# Substitutions in an antibody Fv against a histidine kinase

Target, a histidine kinase from Hyphomicrobiales (possibly a single domain of it): MSMTPGPVIVVDDDAAVRQSLKFALELEGMNVRVYESGAELLAEPELPADGCLVVDYYMPSMNGVELMDRLRRRLVKLPAILITARATDDMRKRAAHSGFRQVIEKPLEDSTLLDSIRGVLSTPA

Starting Fv: VH: QVQLQQSGPRLVRPSQTLSLTCAISGDSISKSIYLWSWIRQSPSRGLEWLGRTYYRSRWKNDYAVSVKSRITVNPDTSRNQFTLQLNSVTPEDTALYYCARSTFILSELTVKGFEYWGQGTLVTVSS VL: QSALTQPASVSGSPGQSITISCTGTSSNIGYYYFVNWYQQHPDKAPKVLLYEVSKRASGVSSRFSGSKSGNTASLTISGLQAEDQADYHCSSLASSRQWVFGGGTKLTVL

The predicted pose of the binder on its target:
Amino acid sequence: MSMTPGPVIVVDDDAAVRQSLKFALELEGMNVRVYESGAELLAEPELPADGCLVVDYYMPSMNGVELMDRLRRRLVKLPAILITARATDDMRKRAAHSGFRQVIEKPLEDSTLLDSIRGVLSTPA
Amino acid sequence: QVQLQQSGPRLVRPSQTLSLTCAISGDSISKSIYLWSWIRQSPSRGLEWLGRTYYRSRWKNDYAVSVKSRITVNPDTSRNQFTLQLNSVTPEDTALYYCARSTFILSELTVKGFEYWGQGTLVTVSS
Amino acid sequence: QSALTQPASVSGSPGQSITISCTGTSSNIGYYYFVNWYQQHPDKAPKVLLYEVSKRASGVSSRFSGSKSGNTASLTISGLQAEDQADYHCSSLASSRQWVFGGGTKLTVL
């Protein structure tokens, strides 16, 4: 049995980031789903009960915090990690209020992101 | 300064195992950003990726579908090298075999091509 | 039976520009942005020219450029020189995370 708990769901409008993260996480043995926008993710009729969201903050039309607020209103309880080029104290407060467990600044370090995802997947809320 | 040096028999009989070694100098085989592959080249099929080994908390392998049932790629960290074993060969496995290194760096969001290649080993499969 | 289709040969005169196409499918060229180009002189191992469609490898001249549209990638060599005479291979990372290659293109500099 090689299945880990739930998929890693990546939302990022940058194709290079999406494709690089999908490749990296699958090399680690994870199941990965990718979405290019918050709207694309919200169009899913049902999301898995277990897993980890990895959401970029800076996206056109709907930023990562706005996306998370909408997901929480739909009673989506998936644990989530926010990725951003620039984290401010205000952004960290808003992210925590929206239910993000962690905010990670780019550039992404292998050990930091992977350890955060593994921690989330091994300790469900 | 990184060099990949190949060794192994150049003639293999049908139904036997083709075995090649790729020795690495100037860097460590165990670095997690590197993916270590075998690629072969023949006039009829051109370049063909066969498989790879790489370290991510443990050693892992990915193999091309066309050879998956017959191939094994093994690291040897003590000798800083990796090997190819291809079982049950036929004359269609006659090719010029290369080892090669590619790089993936998550912090740079970079998937590079094969930047370093061995010198190549022409393996003939015939009786 | 190459997964990617390249013309068997192209030719050009010194100083001209030439373009080599590489056509695949939505499961390879059209899936990832991971498309590479290699130059191979006779009796030598391939040498990476471009990765991620258009990024030049270290030491590669700006005369080499790349692009992709849909399921087709292109390598363009401007200011063609005699030493550009070689075989050129495209490759793509497929959705299966396996590398696939084109059949190669022989470039003749006239």

The site centred on a helical stretch of the target from A16 to E28. In the starting design, side chains from both antibody chains surrounded the target's F23. CDR-H2 met L27 and E28, CDR-L1 lay against Q19, and CDR-H3 reached across S20 and A24 to L108 and D110.

All structures and binding changes here were computed, and none was confirmed by measurement. Antibody residues carry the prefix VH or VL, and bare residue names belong to the target. Numbering is sequential along each chain.

## Step 1: VH K60H and VH S107F

VH K60, in CDR-H2, hydrogen-bonded to the backbone of L27 and E28, while VH S107, in CDR-H3, made a backbone-to-backbone hydrogen bond with L108. The two substitutions were predicted to leave the Fv less able to bind, and the starting design was kept.

The variant could not be placed reliably on the target. Histidine may have been too short to reach the backbone, or phenylalanine may have crowded the loop around L108.

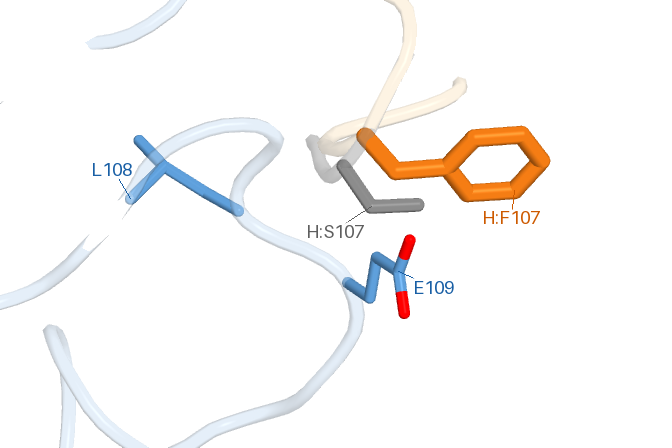
VH S107F beside L108 and E109, with the old side chain in gray, the new one in orange and target residues in blue. Throughout, dashed lines are the polar contacts of just the one model drawn; only those that persist from model to model count as bonds in the text.

## Step 2: VH R56N and VH L106Y

VH R56, in CDR-H2, lay against E28 and formed a salt bridge with it, and VH L106, in CDR-H3, rested on D110. Following these substitutions, the modelled complex showed impaired binding, so neither was retained.

No dependable structure emerged. Asparagine cannot form a salt bridge, which offered one plausible cause, though the larger, more polar tyrosine could also have fitted poorly.

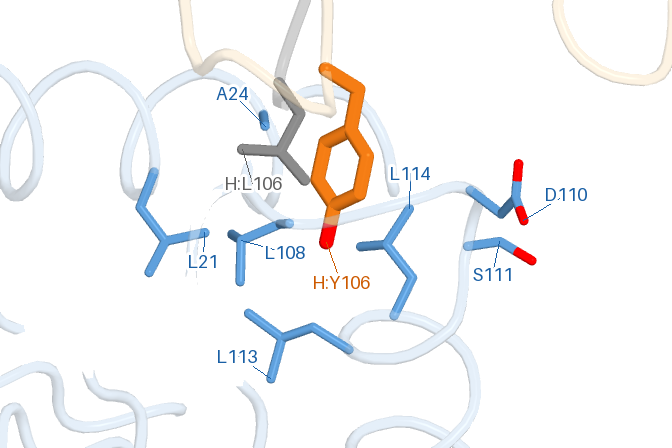
VH L106Y with target residues including L21, A24, L108 and D110.

## Step 3: VH R56Y and VH K60V

This pair replaced both the arginine bridging to E28 and the lysine bonded to the backbone of L27 and E28. The variant was a worse predicted binder than the starting design, which remained the best so far.

Its binding geometry was uncertain. Two positive charges had gone from beside an acidic residue, and valine has no side-chain hydrogen-bond donor, so the cost was probably polar.

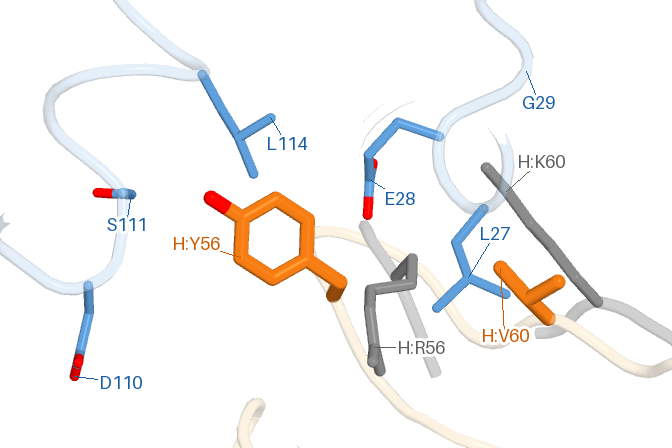
VH R56Y and VH K60V near the target's L27, E28 and G29.

## Step 4: VH L106F

Here the leucine resting on D110 became phenylalanine, with nothing else changed. Computed binding stayed about flat, and the substitution was not carried forward.

The ring touched A24, L113 and L114 as well as D110. Elsewhere, VH L109 gained packing against L21, VL Y31 against Q19 and VL Y32 against F23. This largely hydrophobic patch apparently had room for a ring, but the contacts did not explain why the extra packing brought no benefit.

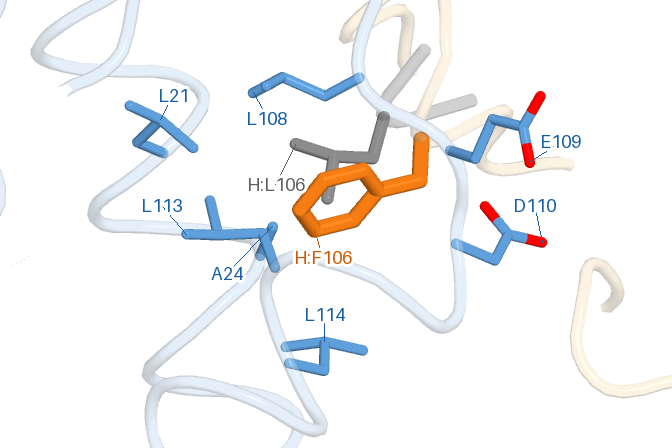
VH L106F with target residues including A24, D110, L113 and L114.

## Step 5: VH L35Y and VH S107L

VH L35, in CDR-H1, was one of the residues enclosing F23, and VH S107 supplied the backbone bond to L108. Against the best design so far, predicted binding was weaker, and the pair was dropped.

There was no trustworthy pose to inspect. Tyrosine may have overfilled the space beside F23. This was also the second unfavorable variant with a bulky hydrophobic residue at VH 107, although both carried another substitution.

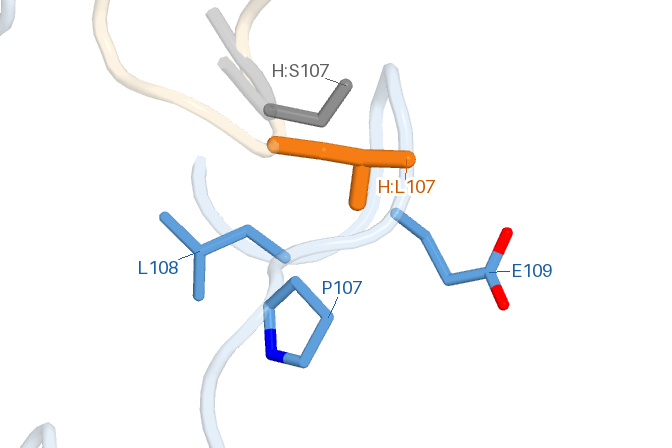
VH S107L beside the target's P107, L108 and E109.

## Step 6: VH L106F and VL Y31W

Phenylalanine again replaced the leucine on D110, now alongside a change at VL Y31, a CDR-L1 residue whose backbone hydrogen-bonded to Q19. The variant was expected to be about as able to bind as the starting design, which stayed in place.

VH F106 contacted A24, L108, L113 and L114, while VL W31 only grazed Q19. VH L109 picked up L21 and VL F34 picked up S20, but VH S107 lost its backbone bond to L108. Added packing and lost hydrogen bonds may have roughly cancelled.

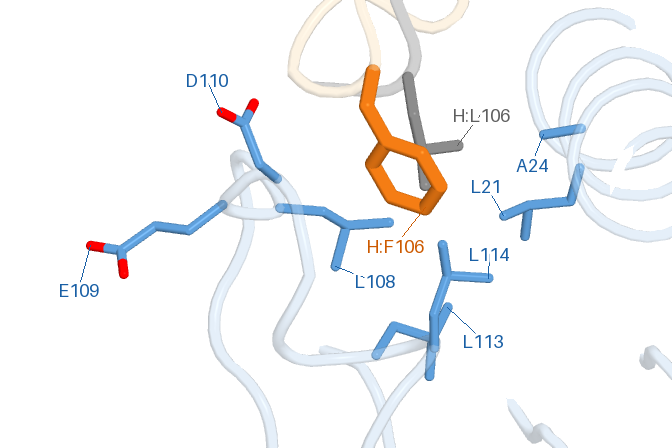
VH L106F with target residues including A24, L108, L113 and L114.

## Step 7: VH L106R and VH L109Q

Both leucines belonged to CDR-H3. VH L106 touched D110, and VH L109 lay on V17 and S20, with a hydrogen bond from its backbone to S20. Following the substitutions, predicted binding was impaired, and both leucines were kept.

The complex could not be modelled with confidence. Arginine near D110 might look attractive, but the neighboring L21, A24 and L108 are nonpolar. Burying charged and polar groups on that surface probably cost more than any new bond repaid.

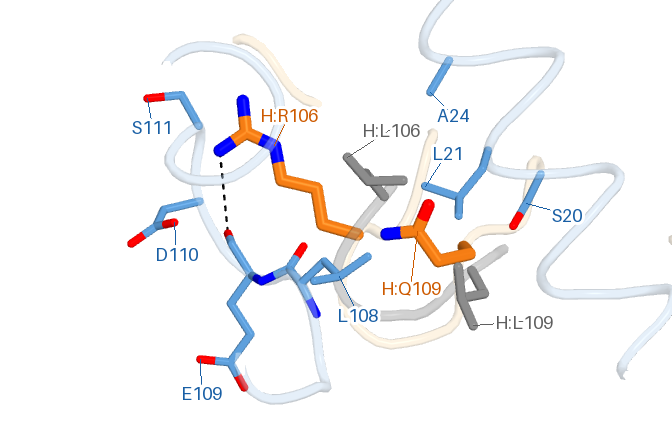
VH L106R and VH L109Q with target residues including S20, L21, L108 and D110.

## Step 8: VH F104R and VL R97H

VH F104, in CDR-H3, covered S20, F23 and A24. VL R97, in CDR-L3, leaned on F23 and E26 and formed a salt bridge with the latter. The variant was computed to be a worse binder than the best design so far and was set aside.

Its position on the target was unresolved. Exchanging a central aromatic ring for a charge seemed a likely liability, but the histidine's share could not be separated.

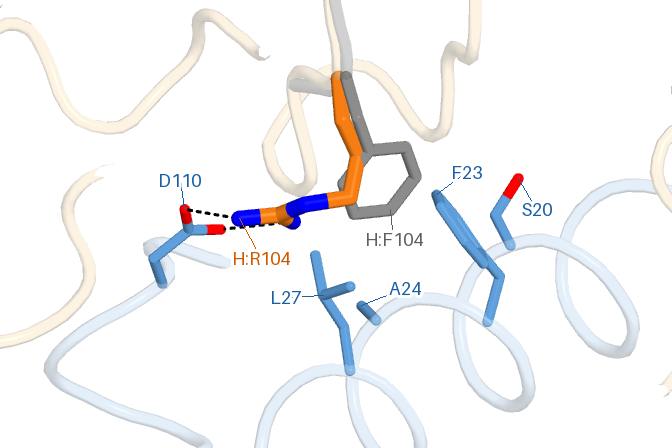
VH F104R with target residues including S20, F23, A24 and L27.

## Step 9: VL R97N

The arginine that touched F23 and bridged to E26 was now changed alone, to asparagine. Predicted binding went up by a large margin, and this variant became the best design so far.

VL N97 kept the contact with F23 and replaced the salt bridge with a hydrogen bond to E26. A compact amide may have satisfied the glutamate with less crowding, or at a lower desolvation cost, than a long charged side chain. The result also suggested that losing this salt bridge was not in itself the trouble in step 8.

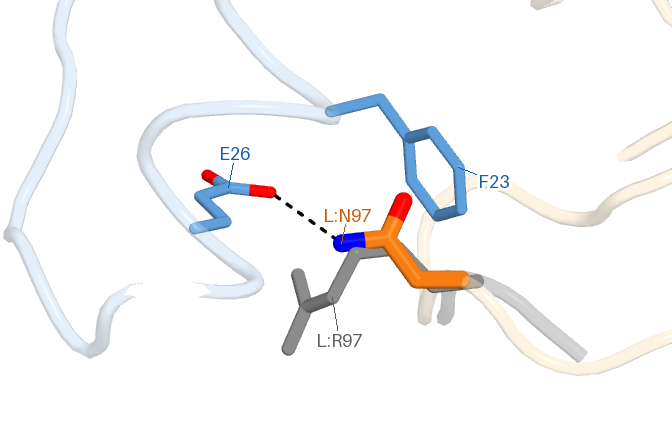
VL R97N beside the target's F23 and E26.

## Step 10: VH K60R and VL Y33N

With VL N97 in place, VH K60 still bonded to the backbone of L27 and E28. VL Y33, in CDR-L1, touched A15 and hydrogen-bonded through its backbone to Q19. Against the best design so far, modelled binding was stronger, and both substitutions were carried forward.

VH R60 gave up the bond to L27 but kept the one to the E28 backbone, adding packing and a salt bridge with E28. It also came near the like-charged R118. VL N33 lost A15 and retained the bond to Q19. Fuller engagement of E28 was a plausible source of the gain, though neither substitution was tested alone.

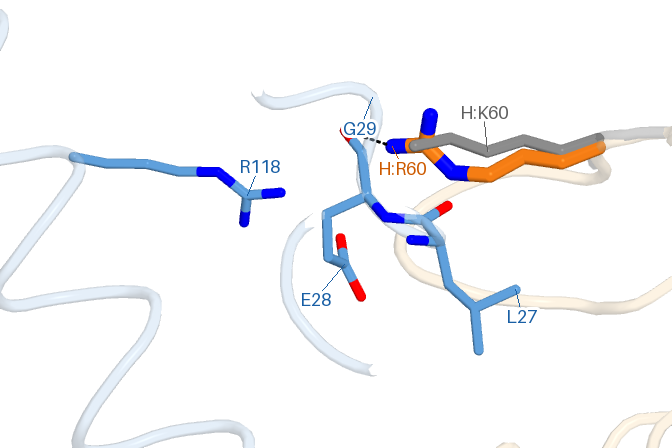
VH K60R with the target's L27, E28, G29 and R118.

## Step 11: VH S57R and VH V111L

VH S57, in CDR-H2, made only glancing contact with E28 and R118, and VH V111, in CDR-H3, sat against F23. The pair was predicted to leave the Fv better able to bind, and it joined the best design so far.

VH R57 formed another salt bridge with E28 and packed against R118 despite their shared charge. VH L111 still touched F23. The added ion pair, a snugger fit from the larger leucine, or both could have been responsible.

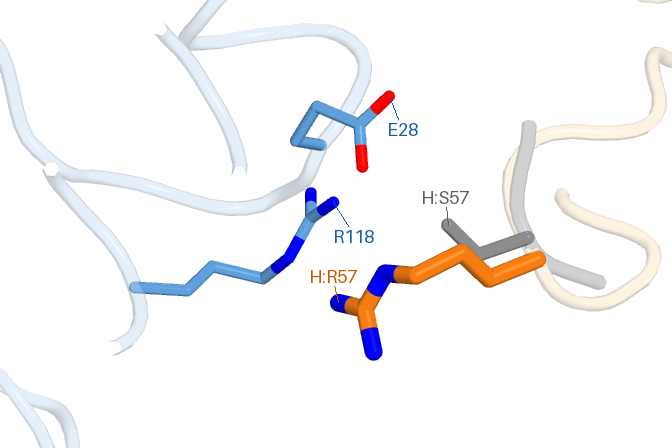
VH S57R with the target's E28 and R118.

## Step 12: VL S95Q

VL S95, in CDR-L3, hydrogen-bonded to K22 through its backbone. Following the substitution, the complex showed essentially unchanged computed binding, so serine stayed.

Glutamine made the same bond. Because the contact ran through the main chain, the side chain probably mattered little.

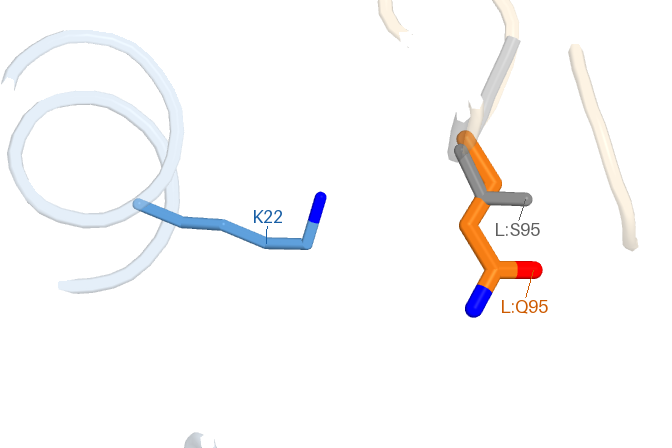
VL S95Q beside the target's K22.

## Step 13: VH R57G and VH L106F

VH R57 bridged to E28 and lay against R118, while VH L106 by now contacted S20, L21, A24, L108 and D110. The variant was a worse predicted binder than the best design so far, and neither change was kept.

Glycine made no consistent target contact, and VH F106 touched L21, A24, L108, L113 and L114. New contacts appeared between VH F104 and L27, VH L109 and L21, and VL Y31 and Q19. However, VH R60 lost its salt bridge to E28, VH L35 left F23, and VH F104 left S20. Since VH L106F had been neutral in an earlier background, removal of the arginine was the likelier cause.

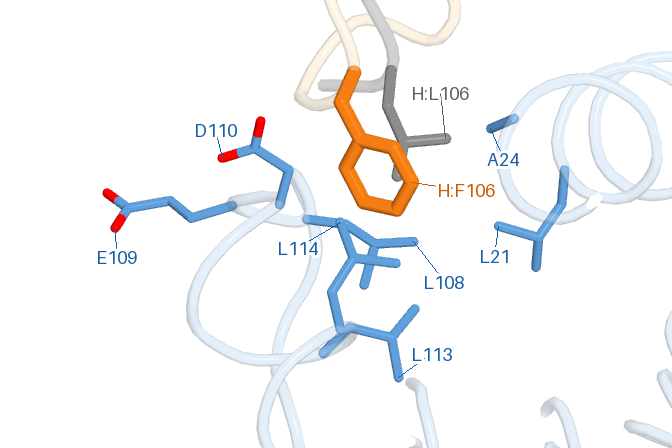
VH L106F with target residues including L21, A24, L108, L113 and L114.

## Step 14: VH R52S and VL N33S

VH R52, in CDR-H2, pressed against F23, and the backbone of VL N33 bonded to Q19. With serine at both positions, predicted binding went down, and the best design so far was unchanged.

VH S52 no longer held a stable contact with the target. VL S33 kept the backbone bond and added another hydrogen bond to Q19, and VL F34 reached F23. Meanwhile, VH Y54 lost its bond to the L27 backbone and VH R60 its salt bridge to E28. VH R52 may therefore have helped position CDR-H2, though the pair did not isolate that role.

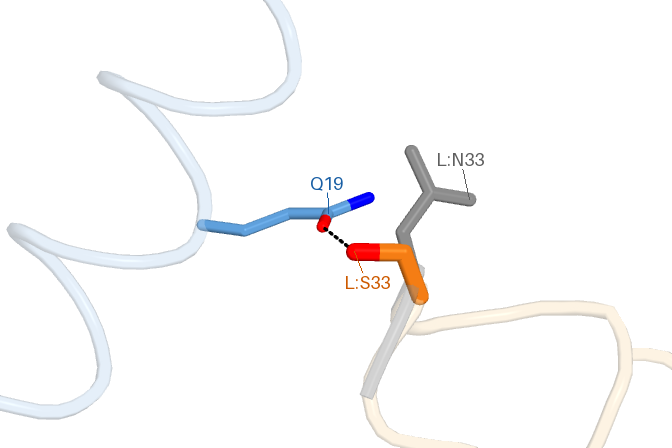
VL N33S beside the target's Q19.

## The best design and what the target favored

The best design overall came from step 11: VH: QVQLQQSGPRLVRPSQTLSLTCAISGDSISKSIYLWSWIRQSPSRGLEWLGRTYYRRRWRNDYAVSVKSRITVNPDTSRNQFTLQLNSVTPEDTALYYCARSTFILSELTLKGFEYWGQGTLVTVSS VL: QSALTQPASVSGSPGQSITISCTGTSSNIGYYNFVNWYQQHPDKAPKVLLYEVSKRASGVSSRFSGSKSGNTASLTISGLQAEDQADYHCSSLASSNQWVFGGGTKLTVL

It carried VH S57R, VH K60R, VH V111L, VL Y33N and VL R97N. It was predicted to bind far better than the starting design, and its interface was modelled with confidence.

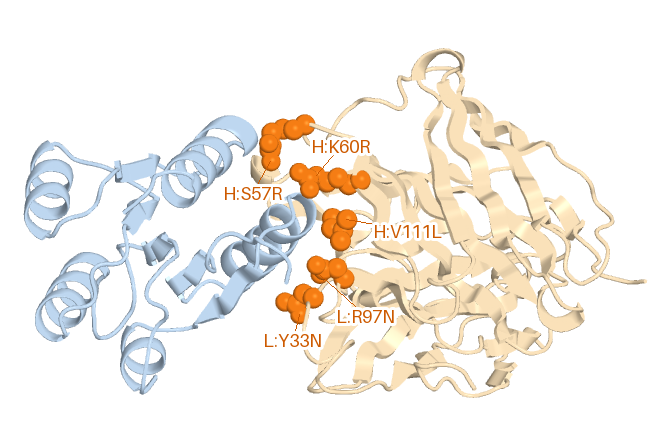
The whole final complex, with the target in pale blue, the Fv in pale orange and side chains that differ from the start as orange spheres.

The predictions favored a closely packed center around F23, supplied by VH L35, VH F104, VH L111 and VL L93, with VH R52 alongside. The neighboring surface, including V17, L21 and A24, suited hydrophobic residues at VH 106 and VH 109. Leucine was sufficient at VH 106, where phenylalanine added no predicted binding.

The two glutamates called for different partners. At E28, the favored design offered arginines at VH 56, VH 57 and VH 60, with VH Y54 against the adjacent L27. At E26, a short neutral asparagine at VL 97 was strongly preferred to arginine, the only gain traced to a single substitution. Around the edge, backbone hydrogen bonds linked VH S107 to L108, VL Y31 and VL N33 to Q19, and VL S95 to K22.

The predictions disfavored variants that stripped positive charge from CDR-H2, put charged or polar residues at the hydrophobic CDR-H3 positions, or added bulk at VH 35 and VH 107. All of these involved paired substitutions, so the warning at any one position remained an inference.